Substitutions in an antibody Fv directed at a helix-turn-helix protein

The target was a helix-turn-helix protein from Leucobacter luti: MRTFGDNVRAQRMQRGLSQQVISADLHMDQSFFASIERGKRNLTFKTAQKIADGLDVDLLTLLTLAPELPNDKNKEGSPT

The starting antibody Fv, numbered sequentially along each chain, was: VH: EVKLQESGPSLVKPSQTLSLTCSVTGDSTLTNYWSWIRQFPGNRLEYMGFVGPRRLPLYNPSLKSRISITRDTSKNQYYLDLNSVTTEDTAVYYCANTGLDYWGQGTTVTVSS VL: DIELTQSPATLSVTPGNSVSISCRASQSPTNEDEKENKFWYQQKSHESPRLLIKYISTLESGIPSRFSGSGSGTDFTLSINSVETEDLAVYFCQQNHNSIATFGGGTKLEIK

Predicted structure:
Amino acid sequence: MRTFGDNVRAQRMQRGLSQQVISADLHMDQSFFASIERGKRNLTFKTAQKIADGLDVDLLTLLTLAPELPNDKNKEGSPT
Amino acid sequence: EVKLQESGPSLVKPSQTLSLTCSVTGDSTLTNYWSWIRQFPGNRLEYMGFVGPRRLPLYNPSLKSRISITRDTSKNQYYLDLNSVTTEDTAVYYCANTGLDYWGQGTTVTVSS
Amino acid sequence: DIELTQSPATLSVTPGNSVSISCRASQSPTNEDEKENKFWYQQKSHESPRLLIKYISTLESGIPSRFSGSGSGTDFTLSINSVETEDLAVYFCQQNHNSIATFGGGTKLEIK
Repeated sequence: MRTFGDNVRAQRMQRGLSQQVISADLHMDQSFFASIERGKRNLTFKTAQKIADGLDVDLLTLLTLAPELPNDKNKEGSPT
Repeated sequence: EVKLQESGPSLVKPSQTLSLTCSVTGDSTLTNYWSWIRQFPGNRLEYMGFVGPRRLPLYNPSLKSRISITRDTSKNQYYLDLNSVTTEDTAVYYCANTGLDYWGQGTTVTVSS
Repeated sequence: DIELTQSPATLSVTPGNSVSISCRASQSPTNEDEKENKFWYQQKSHESPRLLIKYISTLESGIPSRFSGSGSGTDFTLSINSVETEDLAVYFCQQNHNSIATFGGGTKLEIK
């Protein structure tokens, strides 16, 4: 769940949204959402899918180990 | 990859409603939250608000009940309505994602009699 | 009610010299998760703003390494090492508060 939480945080930060705003948009308790980002929750597949749907990303994207989080200085070659 | 294009009238009379459209093309899977920003003469930027996928908008309190931001997901279009405009609303209007790393080219709107 | 104060308002520099632009927020964002949401933009004549620096110090992809950012608390700074003539622009700082962006008043960089 740590990888999922990190990826959720990255997707939220990319959108410039606070935990308060995104959790309200997801109809989710803010404290519960914050604990998900910290990796402190065992999630059902249904809850994880709900977050992915709300962020409009594939669940697999949120479950996959990213080489690095947003602000990656080491990623090369994406535009070419 | 993501392209944003503003469209709408360039001249609006005082007391009317300013209505603008943002058309989004390309890979829009990076964000589902879209915002409007305006730039006044003299360069000052003002964030107006955004709309998300469940049509839960958030507006700058400075605009209060004058502003409405809506979306039509079937057209990949997002709309700004600003009611009861005055000459103080003369500005360049931009659409952008809420991360503010993708901006349209802007459209100039003049409010004049 | 957060106000961003940018200084200086205008900066005139000879190419090859280095400059710094300061931004000060009147207060920190209410939400703890927004405290590092501090950004810098460049706007050239007749163009839309372009993101340069995200999250205080992270360089946006495609931005020359002569641009850098730093900061702590309510103060953050854009630095341009060895200014080039194409750096002629207005520069804006930005901070989030309750998911609403607030921009500084801008700094006009002029090339001597």

The site centered on target Arg12 to Asp25, two helical stretches joined by a short loop, and extended to Gly54 and Asp56. It offered positive charge at Arg12 and Arg15, negative charge at the aspartates, and nonpolar surface at Met13, Leu17 and Val21. All structures and binding effects described here were predicted by computation, not measured. Each mutant was made from, and compared with, the best design so far, called the reference.

The first mutant was heavy-chain Y33I/R54K. Tyr33 lay against target Arg15 and Leu17 and hydrogen-bonded to Asp25, while Arg54 formed a salt bridge with target Asp25 and a hydrogen bond to the Gly54 backbone. The pair was predicted to weaken binding, and the complex could not be modelled reliably. Isoleucine lacks the tyrosine hydroxyl and lysine donates fewer hydrogen bonds than arginine, so either could have loosened the hold on Asp25.

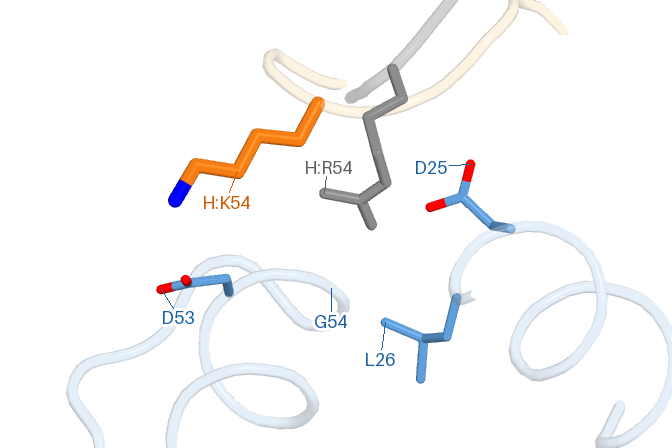
Heavy-chain R54K, with the old side chain in gray, the new one in orange, and target Asp25, Leu26, Asp53 and Gly54 in blue. Here and below, any dashes link polar atoms that lie close in one sampled model; a bond that most other predictions lack is treated as absent in the text.

Heavy-chain N32G/G52S altered two loops. Asn32 hydrogen-bonded to target Arg15 and the Leu55 backbone and rested against Asp56, whereas Gly52 had no persistent contact. The mutant came out ahead in the prediction and became the reference. The Fv shifted, with Ser52 hydrogen-bonding to target Asp25 and heavy-chain Arg54 packing against that same residue, while Gly32 only grazed Asp56. An extra hydroxyl donor suits a carboxylate and may have outweighed the lost asparagine contacts, although the substitutions were not tested separately.

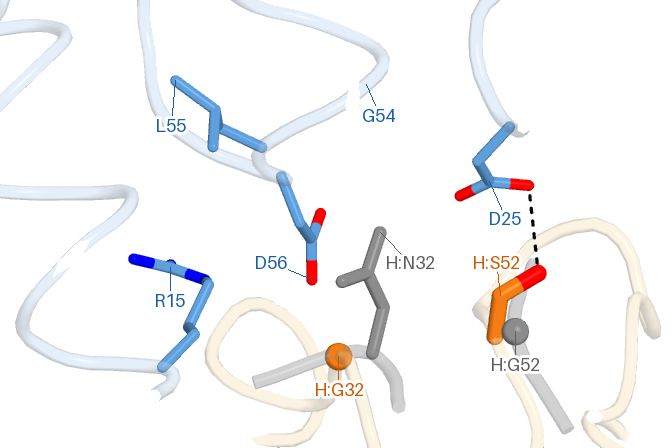
Heavy-chain N32G/G52S with target Arg15, Asp25, Gly54, Leu55 and Asp56.

In heavy-chain R54K/P57T, the arginine that engaged target Asp25 and Gly54 was replaced along with a proline that made no steady contact. The result was a predicted loss. In a shifted pose, Lys54 merely brushed target Asp25 and Leu26, and Thr57 found no partner. Lysine kept the charge but not the salt bridge, suggesting that the reach and shape of arginine mattered, though an effect of P57T could not be excluded.

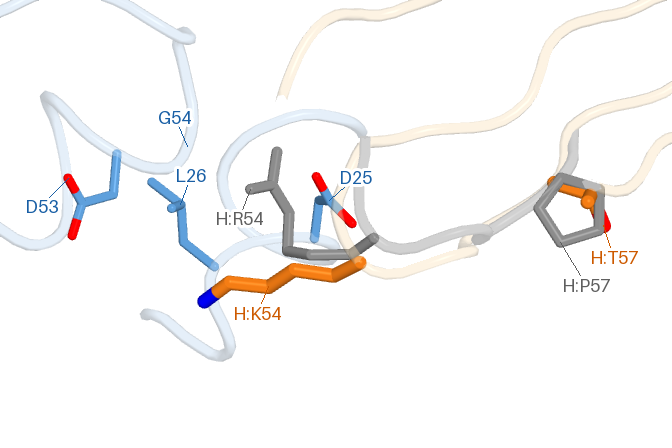
Heavy-chain R54K/P57T with target Asp25, Leu26, Asp53 and Gly54.

Heavy-chain L30F was combined with light-chain D33M. Leu30 lightly touched target Asp56. Asp33 formed a salt bridge with target Arg12, lay against Ser18 and Gln19, and hydrogen-bonded to the Gln19 backbone. This mutant was predicted to weaken binding greatly and gave no dependable pose. Methionine cannot replace a carboxylate's polar interactions, which was a plausible cause, but the larger ring at heavy-chain position 30 may also have contributed.

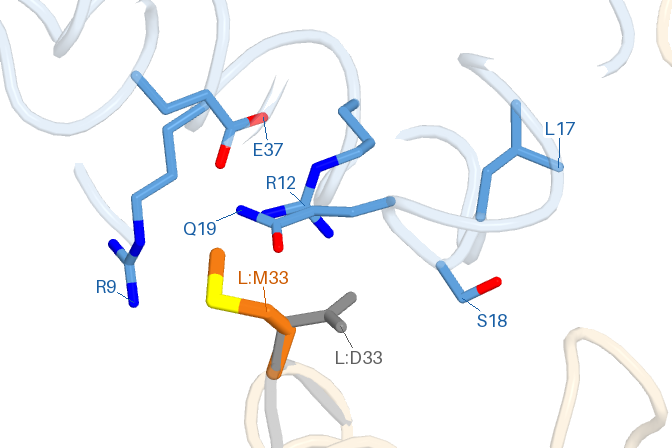
Light-chain D33M, laid onto the earlier design's pose, with target Arg9, Arg12, Ser18 and Gln19 among the residues drawn.

Light-chain K35E reversed the charge of a lysine that had no lasting contact with the target. Predicted binding was essentially unchanged, and the reference was retained. Glu35 made no steady contact either, consistent with a position that mattered little in this pose.

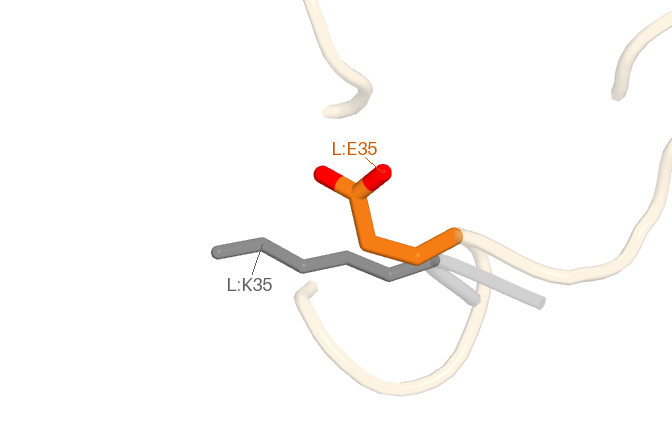
Light-chain K35E, with no target residue near enough to draw.

Light-chain S99F replaced a serine that sat against target Leu17 and Val21 and hydrogen-bonded to both the backbone and side chain of Ser18. A large predicted loss followed, with no reliable placement of the Fv. Phenylalanine has no hydroxyl to offer and was probably too bulky for so close an approach to the target loop.

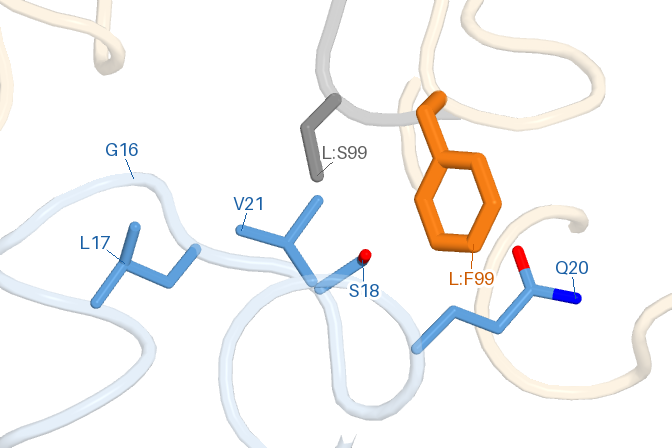
Light-chain S99F with target Gly16, Leu17, Ser18, Gln20 and Val21.

Another mutant joined heavy-chain G99T to light-chain D33Y. Gly99 skimmed target Gln14 and Arg15, and Asp33 engaged target Arg12, Ser18 and Gln19. It came out far behind in the prediction, and its contacts could not be assigned with confidence. Threonine may have crowded the target helix, tyrosine gave up the charge that paired with Arg12, and either could account for the result.

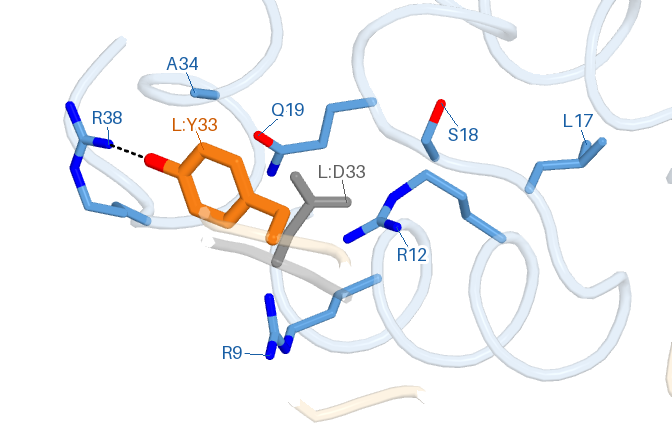
Light-chain D33Y with target residues including Arg9, Arg12, Ser18 and Gln19.

Heavy-chain T31R/P57T changed a threonine in marginal contact with target Asp56 and the proline that had no steady partner. The pair was predicted to strengthen binding, and both substitutions were carried forward. Arg31 still only grazed Asp56 and Thr57 remained unengaged, but heavy-chain Arg54 gained a hydrogen bond to the target Asp25 backbone. Positive charge near Asp56 may have helped, as may a loop freed from proline. Since P57T had now accompanied both a loss and a gain, its own effect remained uncertain.

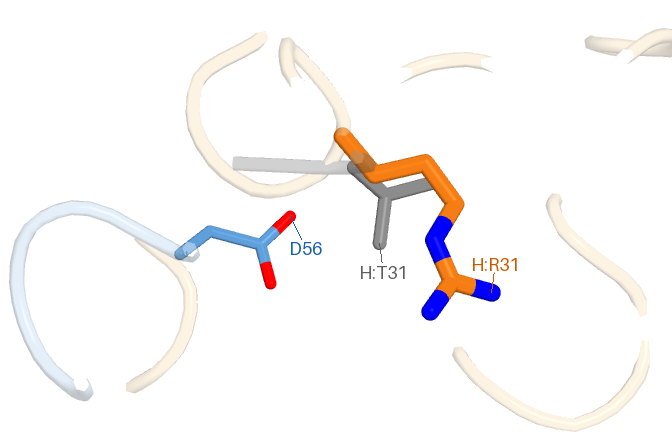
Heavy-chain T31R with target Asp56, the old binder laid onto the new pose.

Light-chain H97L exchanged a histidine that made no persistent target contact. It brought a predicted gain and became the reference. Leu97 had no steady contact either, but the pose moved. Heavy-chain Arg31 settled against target Asp56, and light-chain Asp33 left target Ser18 and Gln19, adding a salt bridge to Arg9 and packing against Met13. The benefit was presumably indirect, perhaps arising from altered packing among the antibody loops.

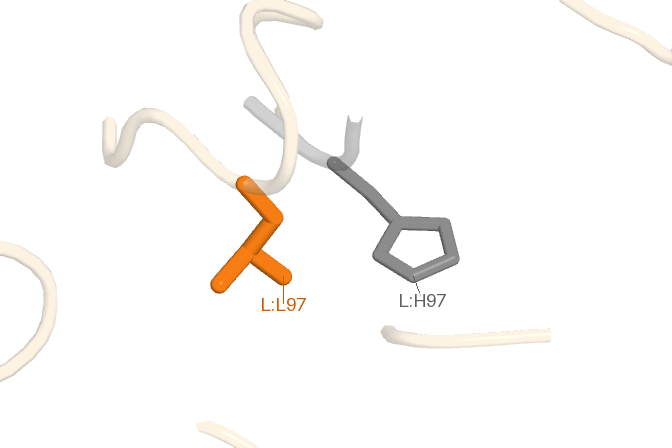
Light-chain H97L, with no target residue within drawing distance.

Heavy-chain G99K put a long, charged side chain where glycine had lightly touched target Gln14, Arg15 and Gly16. The predicted loss was large. Lys99 lay against Gln14, but light-chain Asn37 lost its contact with target Met13, and light-chain Ser99 lost its packing with target Val21 and its hydrogen bond to the Ser18 side chain. Added bulk, or positive charge near Arg15, probably disturbed the seating of the light chain.

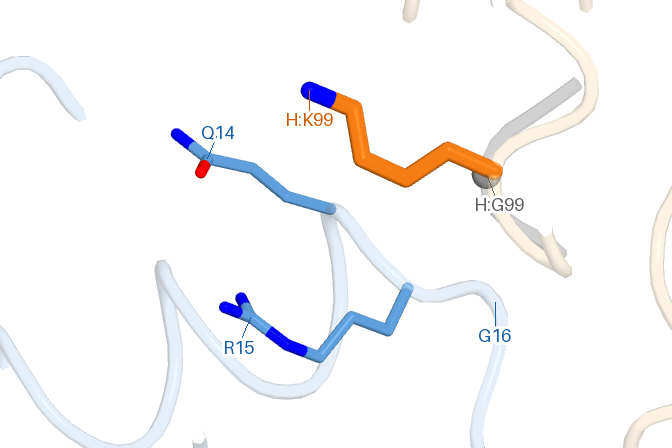
Heavy-chain G99K with target Gln14, Arg15 and Gly16.

Light-chain K35E/N96T paired the charge reversal at the noncontacting Lys35 with replacement of an asparagine that just reached target Gly16. The mutant fell far behind in the prediction. Thr96 kept that faint contact, but the pose changed: light-chain Glu36 lost a salt bridge to target Arg9, and light-chain Asp33 and Asn37 left target Met13. Asp33 also came near target Glu37, where like charges would repel. These changes could explain the loss without showing which substitution caused it.

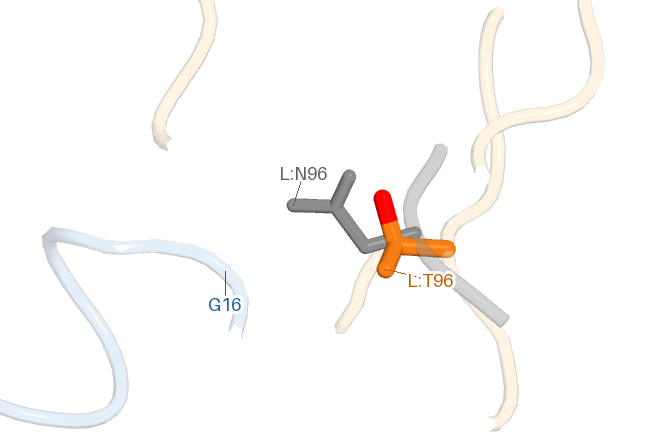
Light-chain N96T with target Gly16.

Heavy-chain G99K was then combined with light-chain E32S. Gly99 bordered target Gln14 to Gly16, while Glu32 had no regular partner. Binding was predicted to weaken sharply. Lys99 again met Gln14, and in a shifted pose light-chain Asp33 and Asn37 lost target Met13. The lysine alone had done similar damage, and E32S did not rescue it.

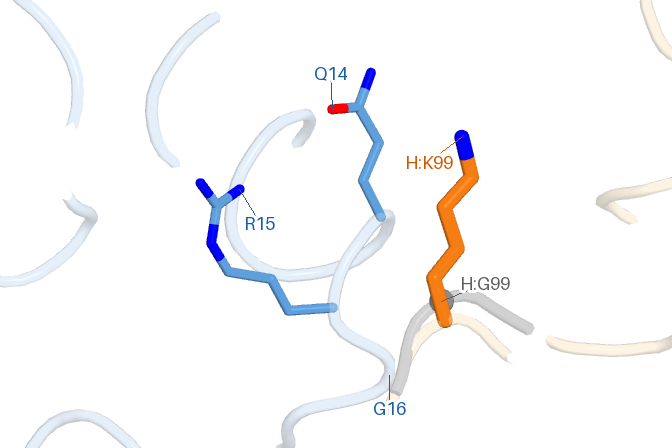
Heavy-chain G99K in the double mutant, with target Gln14, Arg15 and Gly16.

Light-chain K35E was made alone in the current reference, where Lys35 still had no steady target contact. This time it produced a large predicted loss. Glu35 stayed unengaged, yet the Fv moved. Heavy-chain Tyr33 and Phe50 lost their packing with target Arg15 and Leu17, respectively, and light-chain Asp33 traded target Met13 for Gln19. No direct contact explained the contrast with the earlier neutral result. Possibly the newer pose relied on Lys35 to balance an already acidic loop. The result also meant that N96T need not have caused the loss in K35E/N96T.

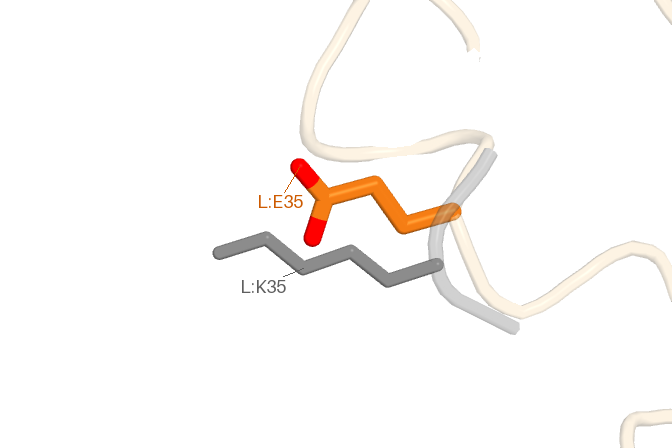
Light-chain K35E, the old binder laid onto the new pose, with no target residue close enough to show.

Heavy-chain R55E with light-chain K35E reversed two positive charges, neither in steady contact with the target. The mutant came out far behind in the prediction. Neither glutamate found a partner, and as the pose shifted, heavy-chain Arg54 and Thr98 lost their hydrogen bonds to the backbones of target Asp25 and Arg15, respectively. Light-chain Asp33 again moved from target Met13 to Gln19. Because K35E alone sufficed for a large loss, the role of R55E was unresolved.

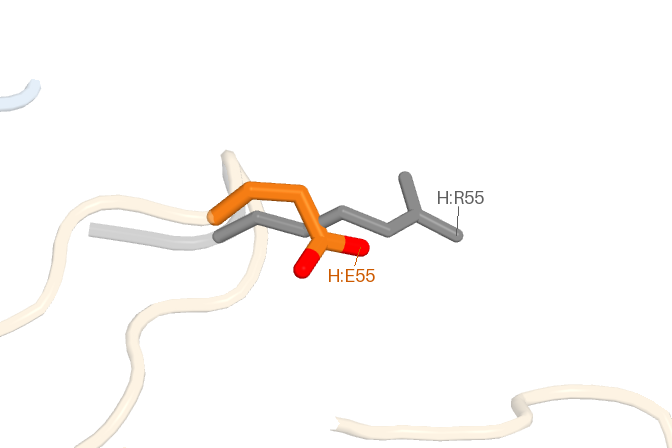
Heavy-chain R55E, with no target residue near enough to draw.

Light-chain N96D turned the amide that grazed target Gly16 into a carboxylate of similar size. It was predicted to weaken binding greatly. Asp96 lost the contact and the Fv shifted. Light-chain Asp33 regained target Gln19, and heavy-chain Tyr33 exchanged target Arg15 for Val21, while heavy-chain Phe50 left target Leu17 and heavy-chain Arg54 lost its bond to the target Asp25 backbone. Asn96 had hydrogen-bonded to the Gly16 backbone in the starting design, and a charged group unable to donate such a bond may have been poorly accommodated there.

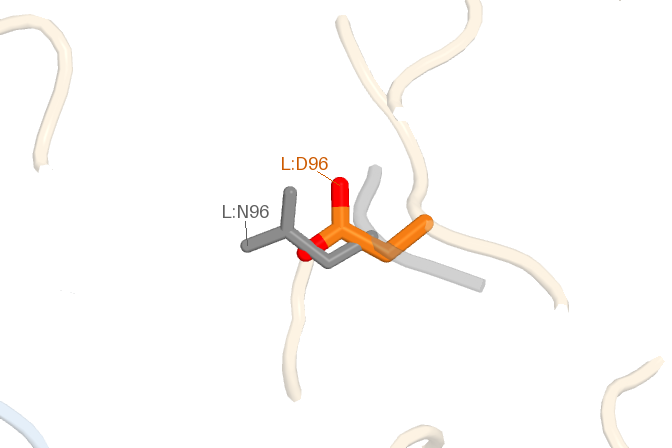
Light-chain N96D, the old binder laid onto the new pose, with no target residue in drawing range.

The best design carried heavy-chain T31R/N32G/G52S/P57T and light-chain H97L. It came out far ahead of the start in the prediction, with an interface modelled at moderate confidence. Its sequence was: VH: EVKLQESGPSLVKPSQTLSLTCSVTGDSTLRGYWSWIRQFPGNRLEYMGFVSPRRLTLYNPSLKSRISITRDTSKNQYYLDLNSVTTEDTAVYYCANTGLDYWGQGTTVTVSS VL: DIELTQSPATLSVTPGNSVSISCRASQSPTNEDEKENKFWYQQKSHESPRLLIKYISTLESGIPSRFSGSGSGTDFTLSINSVETEDLAVYFCQQNLNSIATFGGGTKLEIK

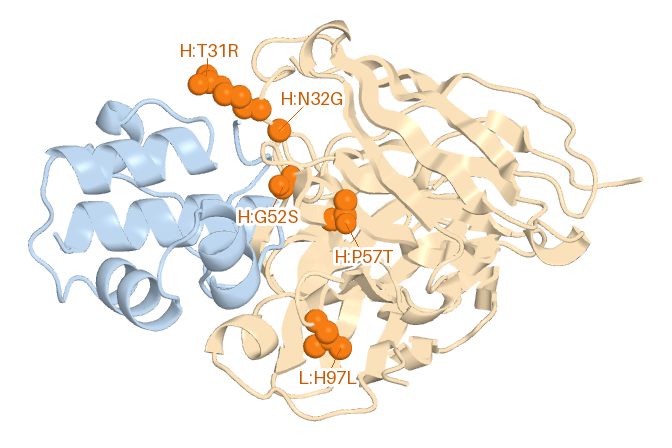
The final complex, with the target in pale blue, the binder in pale orange, and side chains that differ from the start as orange spheres.

On the heavy chain, the predictions favored hydrogen-bond donors around target Asp25, supplied by Tyr33, Ser52 and Arg54, with the arginine also reaching the target Gly54 backbone. The aromatic rings of Tyr33 and Phe50 together covered target Leu17 and Val21, Thr98 bonded to the target Arg15 backbone, and Arg31 lay against target Asp56. On the light chain, they favored acidic Asp33 and Glu36 facing the basic patch of target Arg9 and Arg12, Asn37 and Tyr55 against target Met13, and the small hydroxyl side chain of Ser99 at target Ser18.

The predictions disfavored a large side chain at position 99 of either chain, and added negative charge at light-chain 96 or, in the final background, light-chain 35. Mutants that replaced heavy-chain Tyr33, heavy-chain Arg54 or light-chain Asp33 also fell behind, although each carried a second substitution. Away from direct contact, they favored leucine over histidine at light-chain 97, apparently for its effect on how the Fv sat on the target.